# Nanobody recognition of a Marispirochaeta GST N-terminal domain-containing protein

The starting design was a 115-residue nanobody that found no well-defined position on its target, a GST N-terminal domain-containing protein from Marispirochaeta. All structures and binding effects described here were computed rather than measured.

Target sequence: MAKERERSWKIMFDYVDFQHREGSIKDRELKLFALSTCGFCKKAMAFLEENNLDYEYIFVDLIDSEVKNKIKADFEKRFEKKMLFPTLIVDDEEFLVGFIKFYWQKLAA

Starting nanobody: QLQLVESGGGLVQAGGSMRLSCAASRNVRFSLMGWHRQAPGKQRELVAKIRGSRTDYADSVKGRFTISRDNTKNTVYLQMNSLKVEDTAVYYCAAIERRSSTEYWGQGTQVTVSS

The two are predicted to dock like this:
């Protein structure tokens, strides 16, 4: 078992104006960080929609640079990794980087 | 605006059980819901939280407390088993709305565990 995890009573990225894609499966809170010109990001979105997963997303390349920099800083502080795209945050506690179907299909299981 | 009303607190002997309820004035299906507690002279601490079907607990209560909810009744529960004197505190129900991040708090209910 991992050591005691830091507990948090807040919604990560609460300053981000996410777009919402409604899905019937809402077991997890899914936040997708993407680039508008990224093919893997589009594949990730298609996967989530094909599996009826409710999620929010933002195209980080289309928002104000100050907000973009804060997103990257907050991600790095929380997960000790640089943010790459696409990145999916699950329940503000876990992340999946890159669209890798093997790992993402567990969201639908 | 969202109102949260706790009930179920009181006096209980160590080793006993108690169930707290938190009634919400409207739908909280997509909110982060949780129970916090504050013992005299201590900072308020998160005890348990629930988001969708996922739950998480403070290490001090794992295996003894269970958070659950009934979305048809807009109610969140905290089942507390194997209570210890150290669990004595005012317990607060809280919610954070998913999209606005607005926090809402109940007025609290006292739980007193006697030896």
């Amino acid at each position: 078992m991992a050591k005691e995890r830091e507990r948090s009573w807040k919604i990560m990225f609460d300053y981000v104006d996410f777009q919402h894609r409604e899905g019937s499966i809402k077991d997890r809170e899914l936040k997708l960080f993407a680039l508008s010109t990224c093919g893997f990001c589009k594949k990730a979105m298609a996967f989530l929609e094909e599996n009826n997963l409710d999620y929010e997303y933002i195209f980080v390349d289309l928002i104000d640079s100050e907000v973009k920099n804060k997103i990257k800083a907050d991600f790095e502080k929380r997960f000790e990794k640089k943010m790459l795209f696409p990145t999916l945050i699950v329940d503000d506690e876990e992340f999946l980087v890159g669209f890798i179907k093997f790992y993402w299909q567990k969201l639908a299981a | 605006q969202l109102q949260l009303v706790e009930s179920g607190g009181g006096l209980v002997q160590a080793g006993g059980s108690m169930r707290l309820s938190c009634a919400a004035s409207r739908n909280v299906r997509f909110s982060l819901m949780g129970w916090h507690r504050q013992a005299p002279g201590k900072q308020r601490e998160l005890v348990a939280k629930i988001r969708g079907s996922r739950t998480d607990y403070a290490d001090s209560v794992k295996g003894r407390f269970t958070i659950s909810r009934d979305n048809t009744k807009n109610t969140v529960y905290l089942q507390m088993n194997s209570l210890k004197v150290e669990d004595t505190a005012v317990y607060y129900c809280a919610a954070i709305e998913r999209r606005s991040s607005t926090e809402y708090w109940g007025q609290g209910t006292q739980v007193t565990v006697s030896s």

Residues are numbered sequentially along each chain, not by an antibody scheme. Target residues are labelled as such, and all others belong to the nanobody. Each design was compared with its parent sequence, the best design up to that point.

## 1. A94F and A95Y

A94F and A95Y replaced two CDR3 alanines, neither with an assignable contact, by aromatic residues. Under this variant, interaction with the target was predicted to be disfavoured. The binding position remained uncertain, so no contact explained the loss.

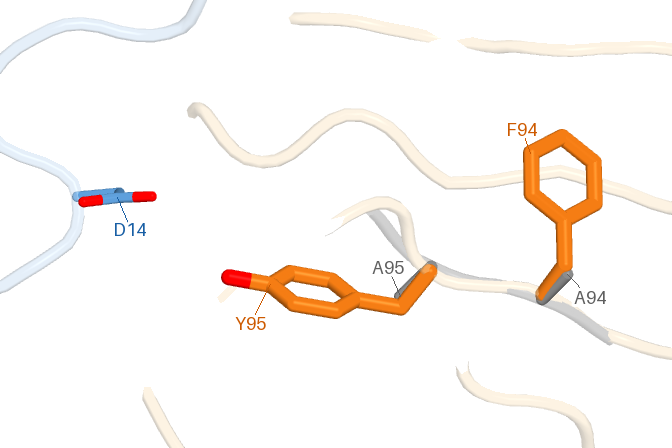
A94F and A95Y near target D14, with the old binder laid onto the new pose (old side chains gray, new ones orange, target residues blue). Only one of the repeated predictions is pictured each time, with dashes for its possible hydrogen bonds; a bond that most other predictions lack is treated as absent in the text.

## 2. S101Y

S101Y enlarged a CDR3 serine whose partners were likewise undefined. The modelled complex appeared more stable, and this design became the parent sequence. Y101 rested against target I11 and D14, suggesting that its broad ring supplied an anchoring surface that serine lacked.

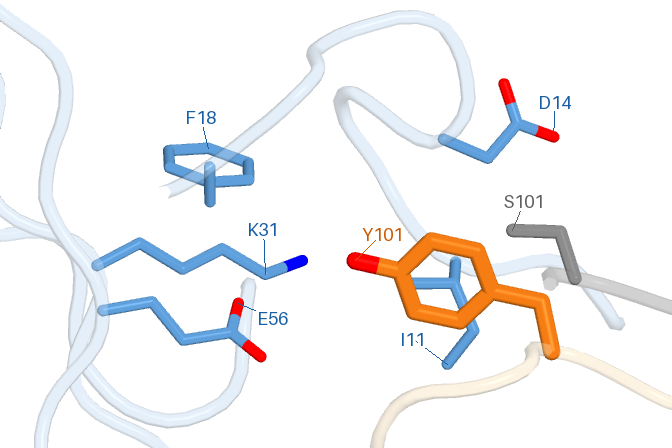
S101Y with target I11, D14, F18, K31 and E56.

## 3. G52R

G52R replaced a CDR2 glycine that had no consistent contact. The prediction was enhanced binding, and the replacement was kept. R52 packed against target D91 and formed a salt bridge with it, probably outweighing repulsion from nearby target R28. R99 also gained contacts with target D54 and E56.

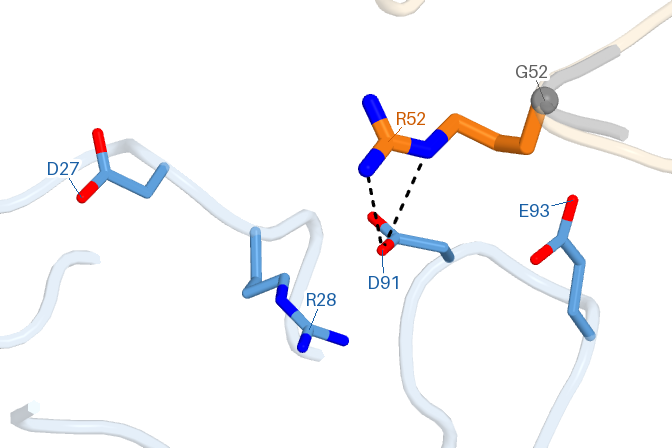
G52R with target D27, R28, D91 and E93, the old binder laid onto the new pose.

## 4. F30P and Y101S

F30P removed a CDR1 ring lying against target K26 and R28, while Y101S removed the ring on target I11 and D14. The computed outcome was a loss of binding. The nanobody shifted, P30 made no lasting contact, and R52 lost its salt bridge. S101 hydrogen-bonded to target D14 but no longer reached target I11. Either replacement could have been responsible.

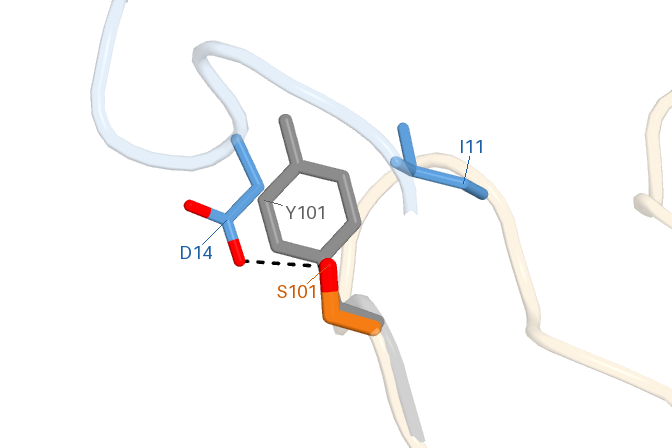
Y101S with target I11 and D14, the old binder laid onto the new pose.

## 5. F30N

F30N alone exchanged the ring on target K26 and R28 for a small amide. The predicted consequence for complex formation was a large loss. The nanobody could no longer be placed reliably, suggesting that packing against the hydrocarbon stems of those basic residues had helped to orient it.

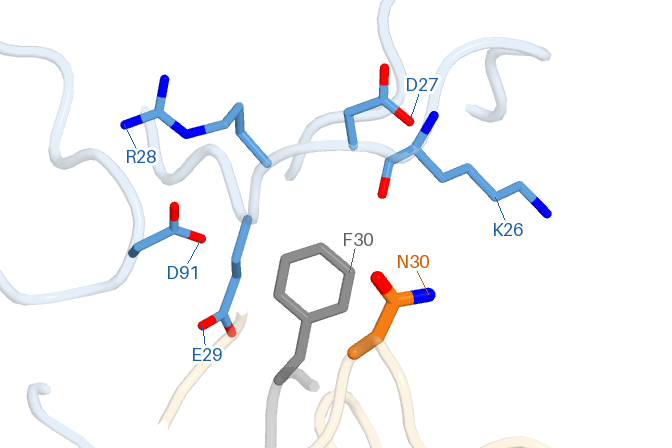
F30N with target K26, D27, R28, E29 and D91.

## 6. R54H and D56E

R54H and D56E altered CDR2, where R54 lay against the similarly charged target R78 and D56 grazed target E6. Interaction was predicted to be favoured, and both replacements were carried forward. H54 made a backbone hydrogen bond to target E93, while nanobody E56 only brushed target R7. Relief of repulsion was a plausible cause, although neither replacement was tested alone.

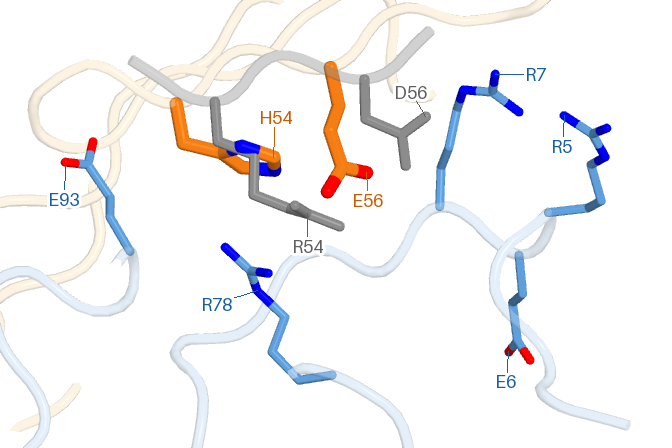
R54H and D56E with target E6, R7, R78 and E93.

## 7. R51Q and S53R

R51Q and S53R also lay in CDR2. R51 had touched target I11 and formed salt bridges with target E29 and D92, near target K31; S53 had hydrogen-bonded to target E93. Carrying both replacements, the modelled complex appeared less stable. Q51 made just a hydrogen bond to target D92, while R53 paired with target E93 and E94 but approached target R28. The new salt bridges apparently did not compensate.

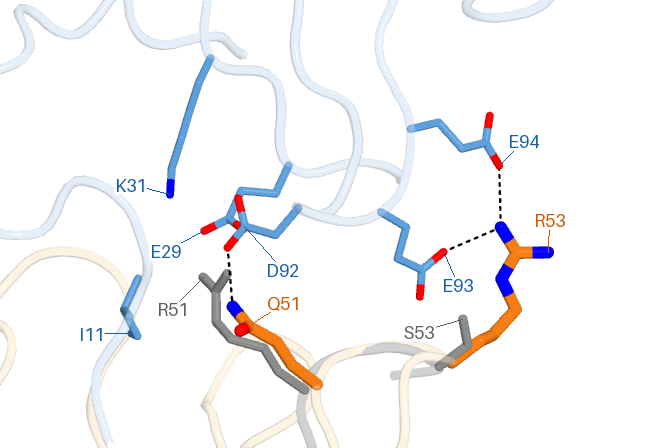
R51Q and S53R with target I11, E29, K31, D92, E93 and E94.

## 8. R52A and Y101S

R52A shortened the arginine that engaged target D91 and the backbone of target D27, and Y101S removed the ring on target I11 and D14. The prediction was sharply reduced binding. A52 still touched target D91 but made no polar bonds, and S101 had no steady partner. Two anchors had probably been weakened, in unknown proportions.

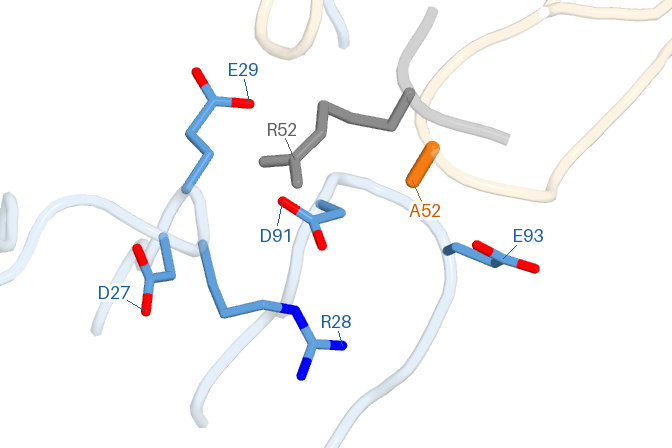
R52A with target D27, R28, E29, D91 and E93.

## 9. R51Q

R51Q alone neutralised the arginine that bridged target E29 and D92. The computed outcome was a loss of binding. Q51 packed against target D92 and hydrogen-bonded to it, but a neutral amide seemed a poor substitute for a cation between two carboxylates.

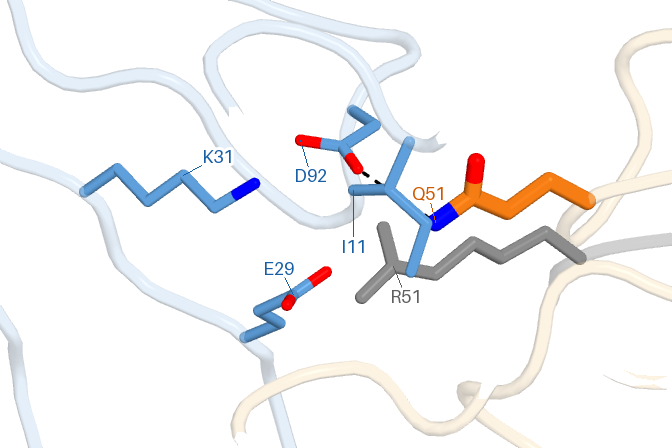
R51Q with target I11, E29, K31 and D92.

## 10. M33Y and H54E

M33Y replaced a CDR1 methionine that grazed target W9, and H54E replaced the histidine with a backbone hydrogen bond to target E93. The predicted consequence was a gain, and both entered the parent sequence.

Y33 remained peripheral. E54 kept the backbone bond and formed a salt bridge with target R78, despite lying against the acidic target E93. In CDR1, R29 met target K26 and S31 bonded to target E29, while F30 lost its packing. Charge complementarity at position 54 was a likely contributor, though its effect was not isolated.

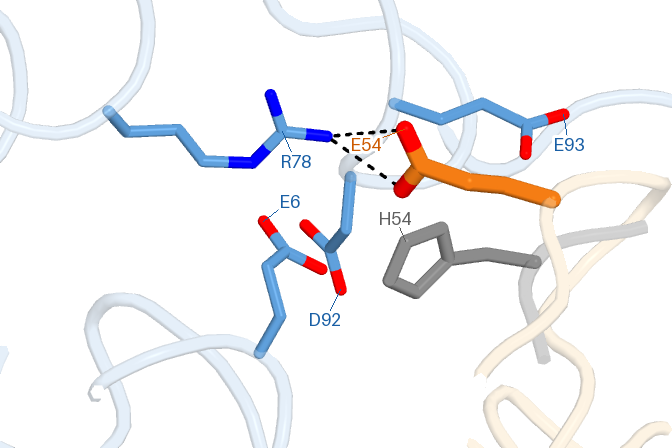
H54E with target E6, R78, D92 and E93.

## 11. R99Y

R99Y replaced a CDR3 arginine that hydrogen-bonded to target H20 and lay against target H20 and E56. Under this variant, interaction was predicted to be strongly disfavoured. Y99 preserved the packing but bonded to target D54 instead, and R98 lost its bond to the backbone of target D27. This acidic neighbourhood probably preferred a flexible cation.

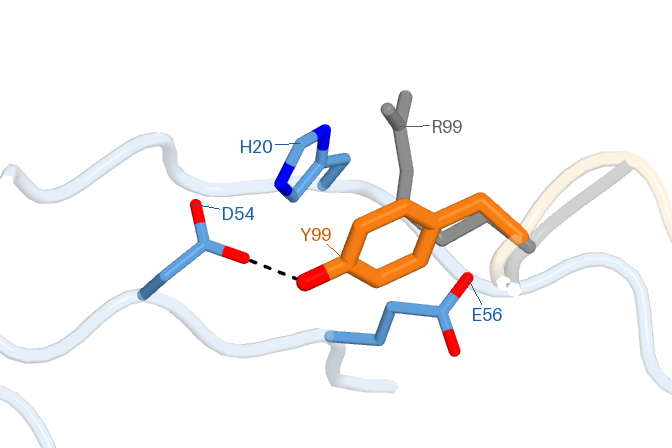
R99Y with target H20, D54 and E56.

## 12. A94S

A94S added a hydroxyl to the alanine now resting on target W9. The modelled complex appeared less stable than that of the parent sequence. S94 made no persistent contact, and L46 also lost its packing on that tryptophan, suggesting that a polar group disturbed the nonpolar seat around the ring.

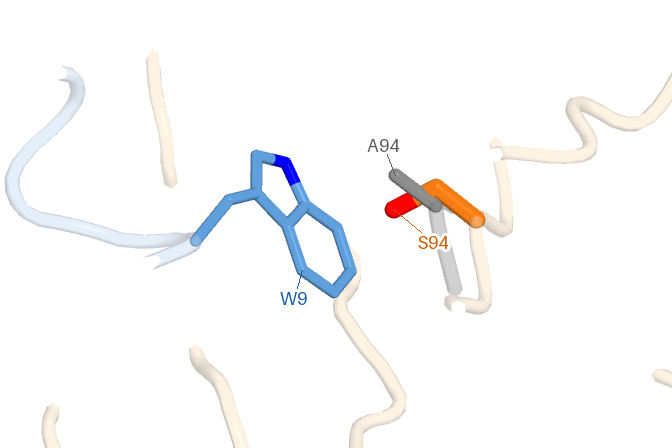
A94S with target W9.

## 13. Y57F

Y57F removed the hydroxyl from a CDR2 tyrosine that scarcely reached target R7. The prediction was essentially unchanged binding, and the parent sequence was retained. F57 made a backbone hydrogen bond to target R7, and the hydroxyl appeared dispensable.

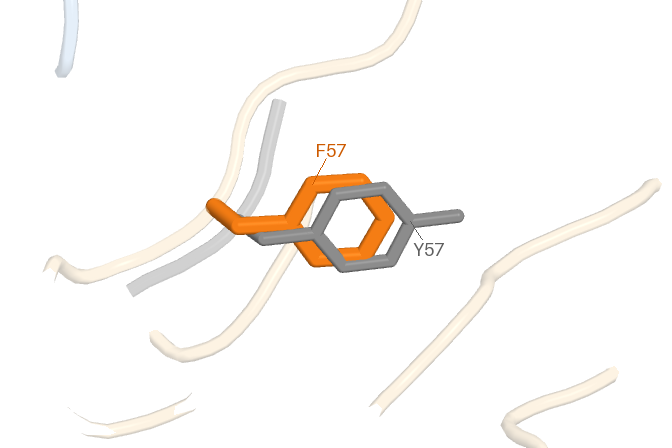
Y57F, with no target residue close enough to be drawn.

## 14. E103V

E103V replaced a CDR3 glutamate in marginal contact with target W9. The computed outcome was a loss of binding. V103 was equally marginal, and the contacts offered no clear explanation.

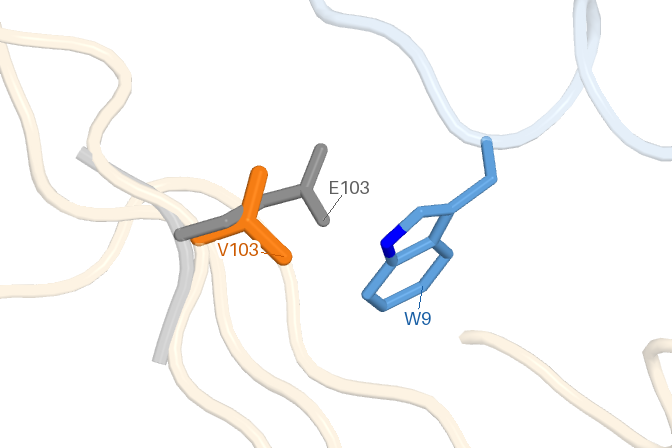
E103V with target W9.

## 15. R98G

R98G removed a CDR3 side chain that hydrogen-bonded to the backbone of target K26 and D27 and lay on target E29. The predicted consequence was a large loss. G98 maintained none of these contacts. The missing bonds, perhaps together with a more flexible loop, probably accounted for the result.

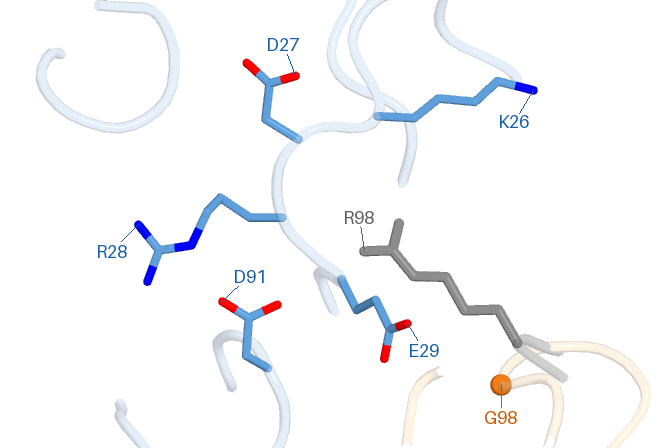
R98G with target K26, D27, R28, E29 and D91.

## 16. R98K and Y101N

R98K replaced the same backbone-binding arginine, and Y101N replaced the ring on target I11 and D14. Interaction was predicted to be heavily disfavoured. K98 kept the charge and the contact with target E29 but lost the hydrogen bonds, while N101 only skimmed the tyrosine's former partners. Both the guanidinium group and the ring may have mattered.

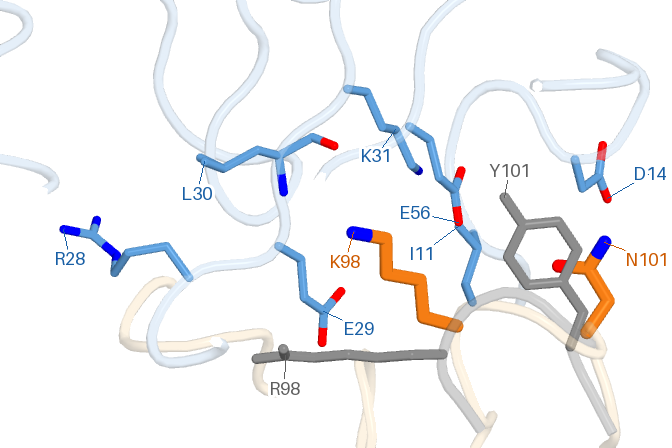
R98K and Y101N with target I11, D14, R28 and E29.

## 17. S31R and Y101L

S31R enlarged the CDR1 serine bonded to target E29, and Y101L exchanged the ring on target I11 and D14 for a branched aliphatic chain. The modelled complex appeared far less stable and had no dependable geometry. Crowding at position 31 or poorer packing at position 101 could have been the cause.

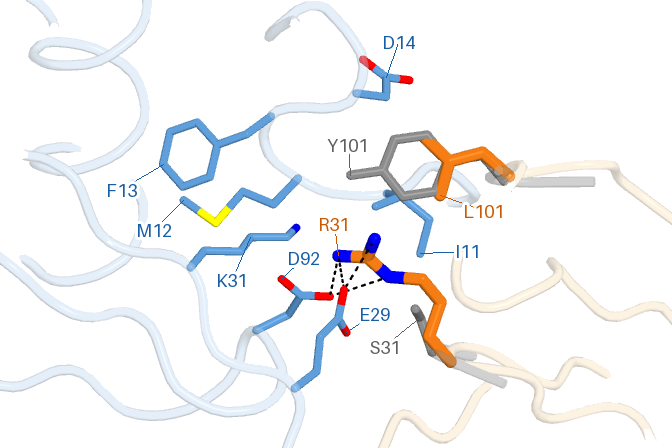
S31R and Y101L with target I11, D14, E29 and K31.

## The preferred design and its interface

Design 10 was the best overall, with a confidently modelled interface and far better predicted binding than the starting nanobody. It carried M33Y, G52R, R54E (by way of histidine), D56E and S101Y.

Final nanobody: QLQLVESGGGLVQAGGSMRLSCAASRNVRFSLYGWHRQAPGKQRELVAKIRRSETEYADSVKGRFTISRDNTKNTVYLQMNSLKVEDTAVYYCAAIERRSYTEYWGQGTQVTVSS

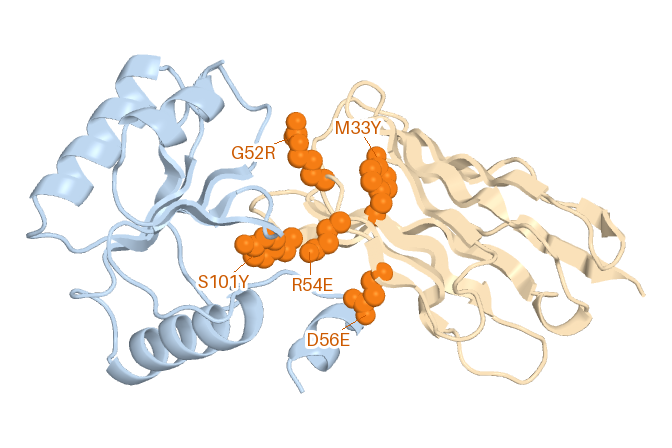
The final complex, with the target pale blue, the nanobody pale orange and the side chains that differ from the start as orange spheres.

The predictions favoured nonpolar packing around target W9 and I11. L32, H36, L46, K49, A94 and I96 surrounded the tryptophan, with alanine preferred to serine at position 94, while the aromatic Y101 covered target I11 and D14.

Around this patch, they favoured arginines at positions 51, 52, 98 and 99, facing target carboxylates and backbone groups. Serines at positions 31 and 53 supplied hydrogen bonds. An acidic residue at position 54 appeared to suit target R78, although that evidence came from paired replacements.

The predictions argued against replacing those arginines, giving up the ring at position 101 or making position 94 polar. They also favoured keeping F30 and E103, even though neither was a principal contact in the final complex.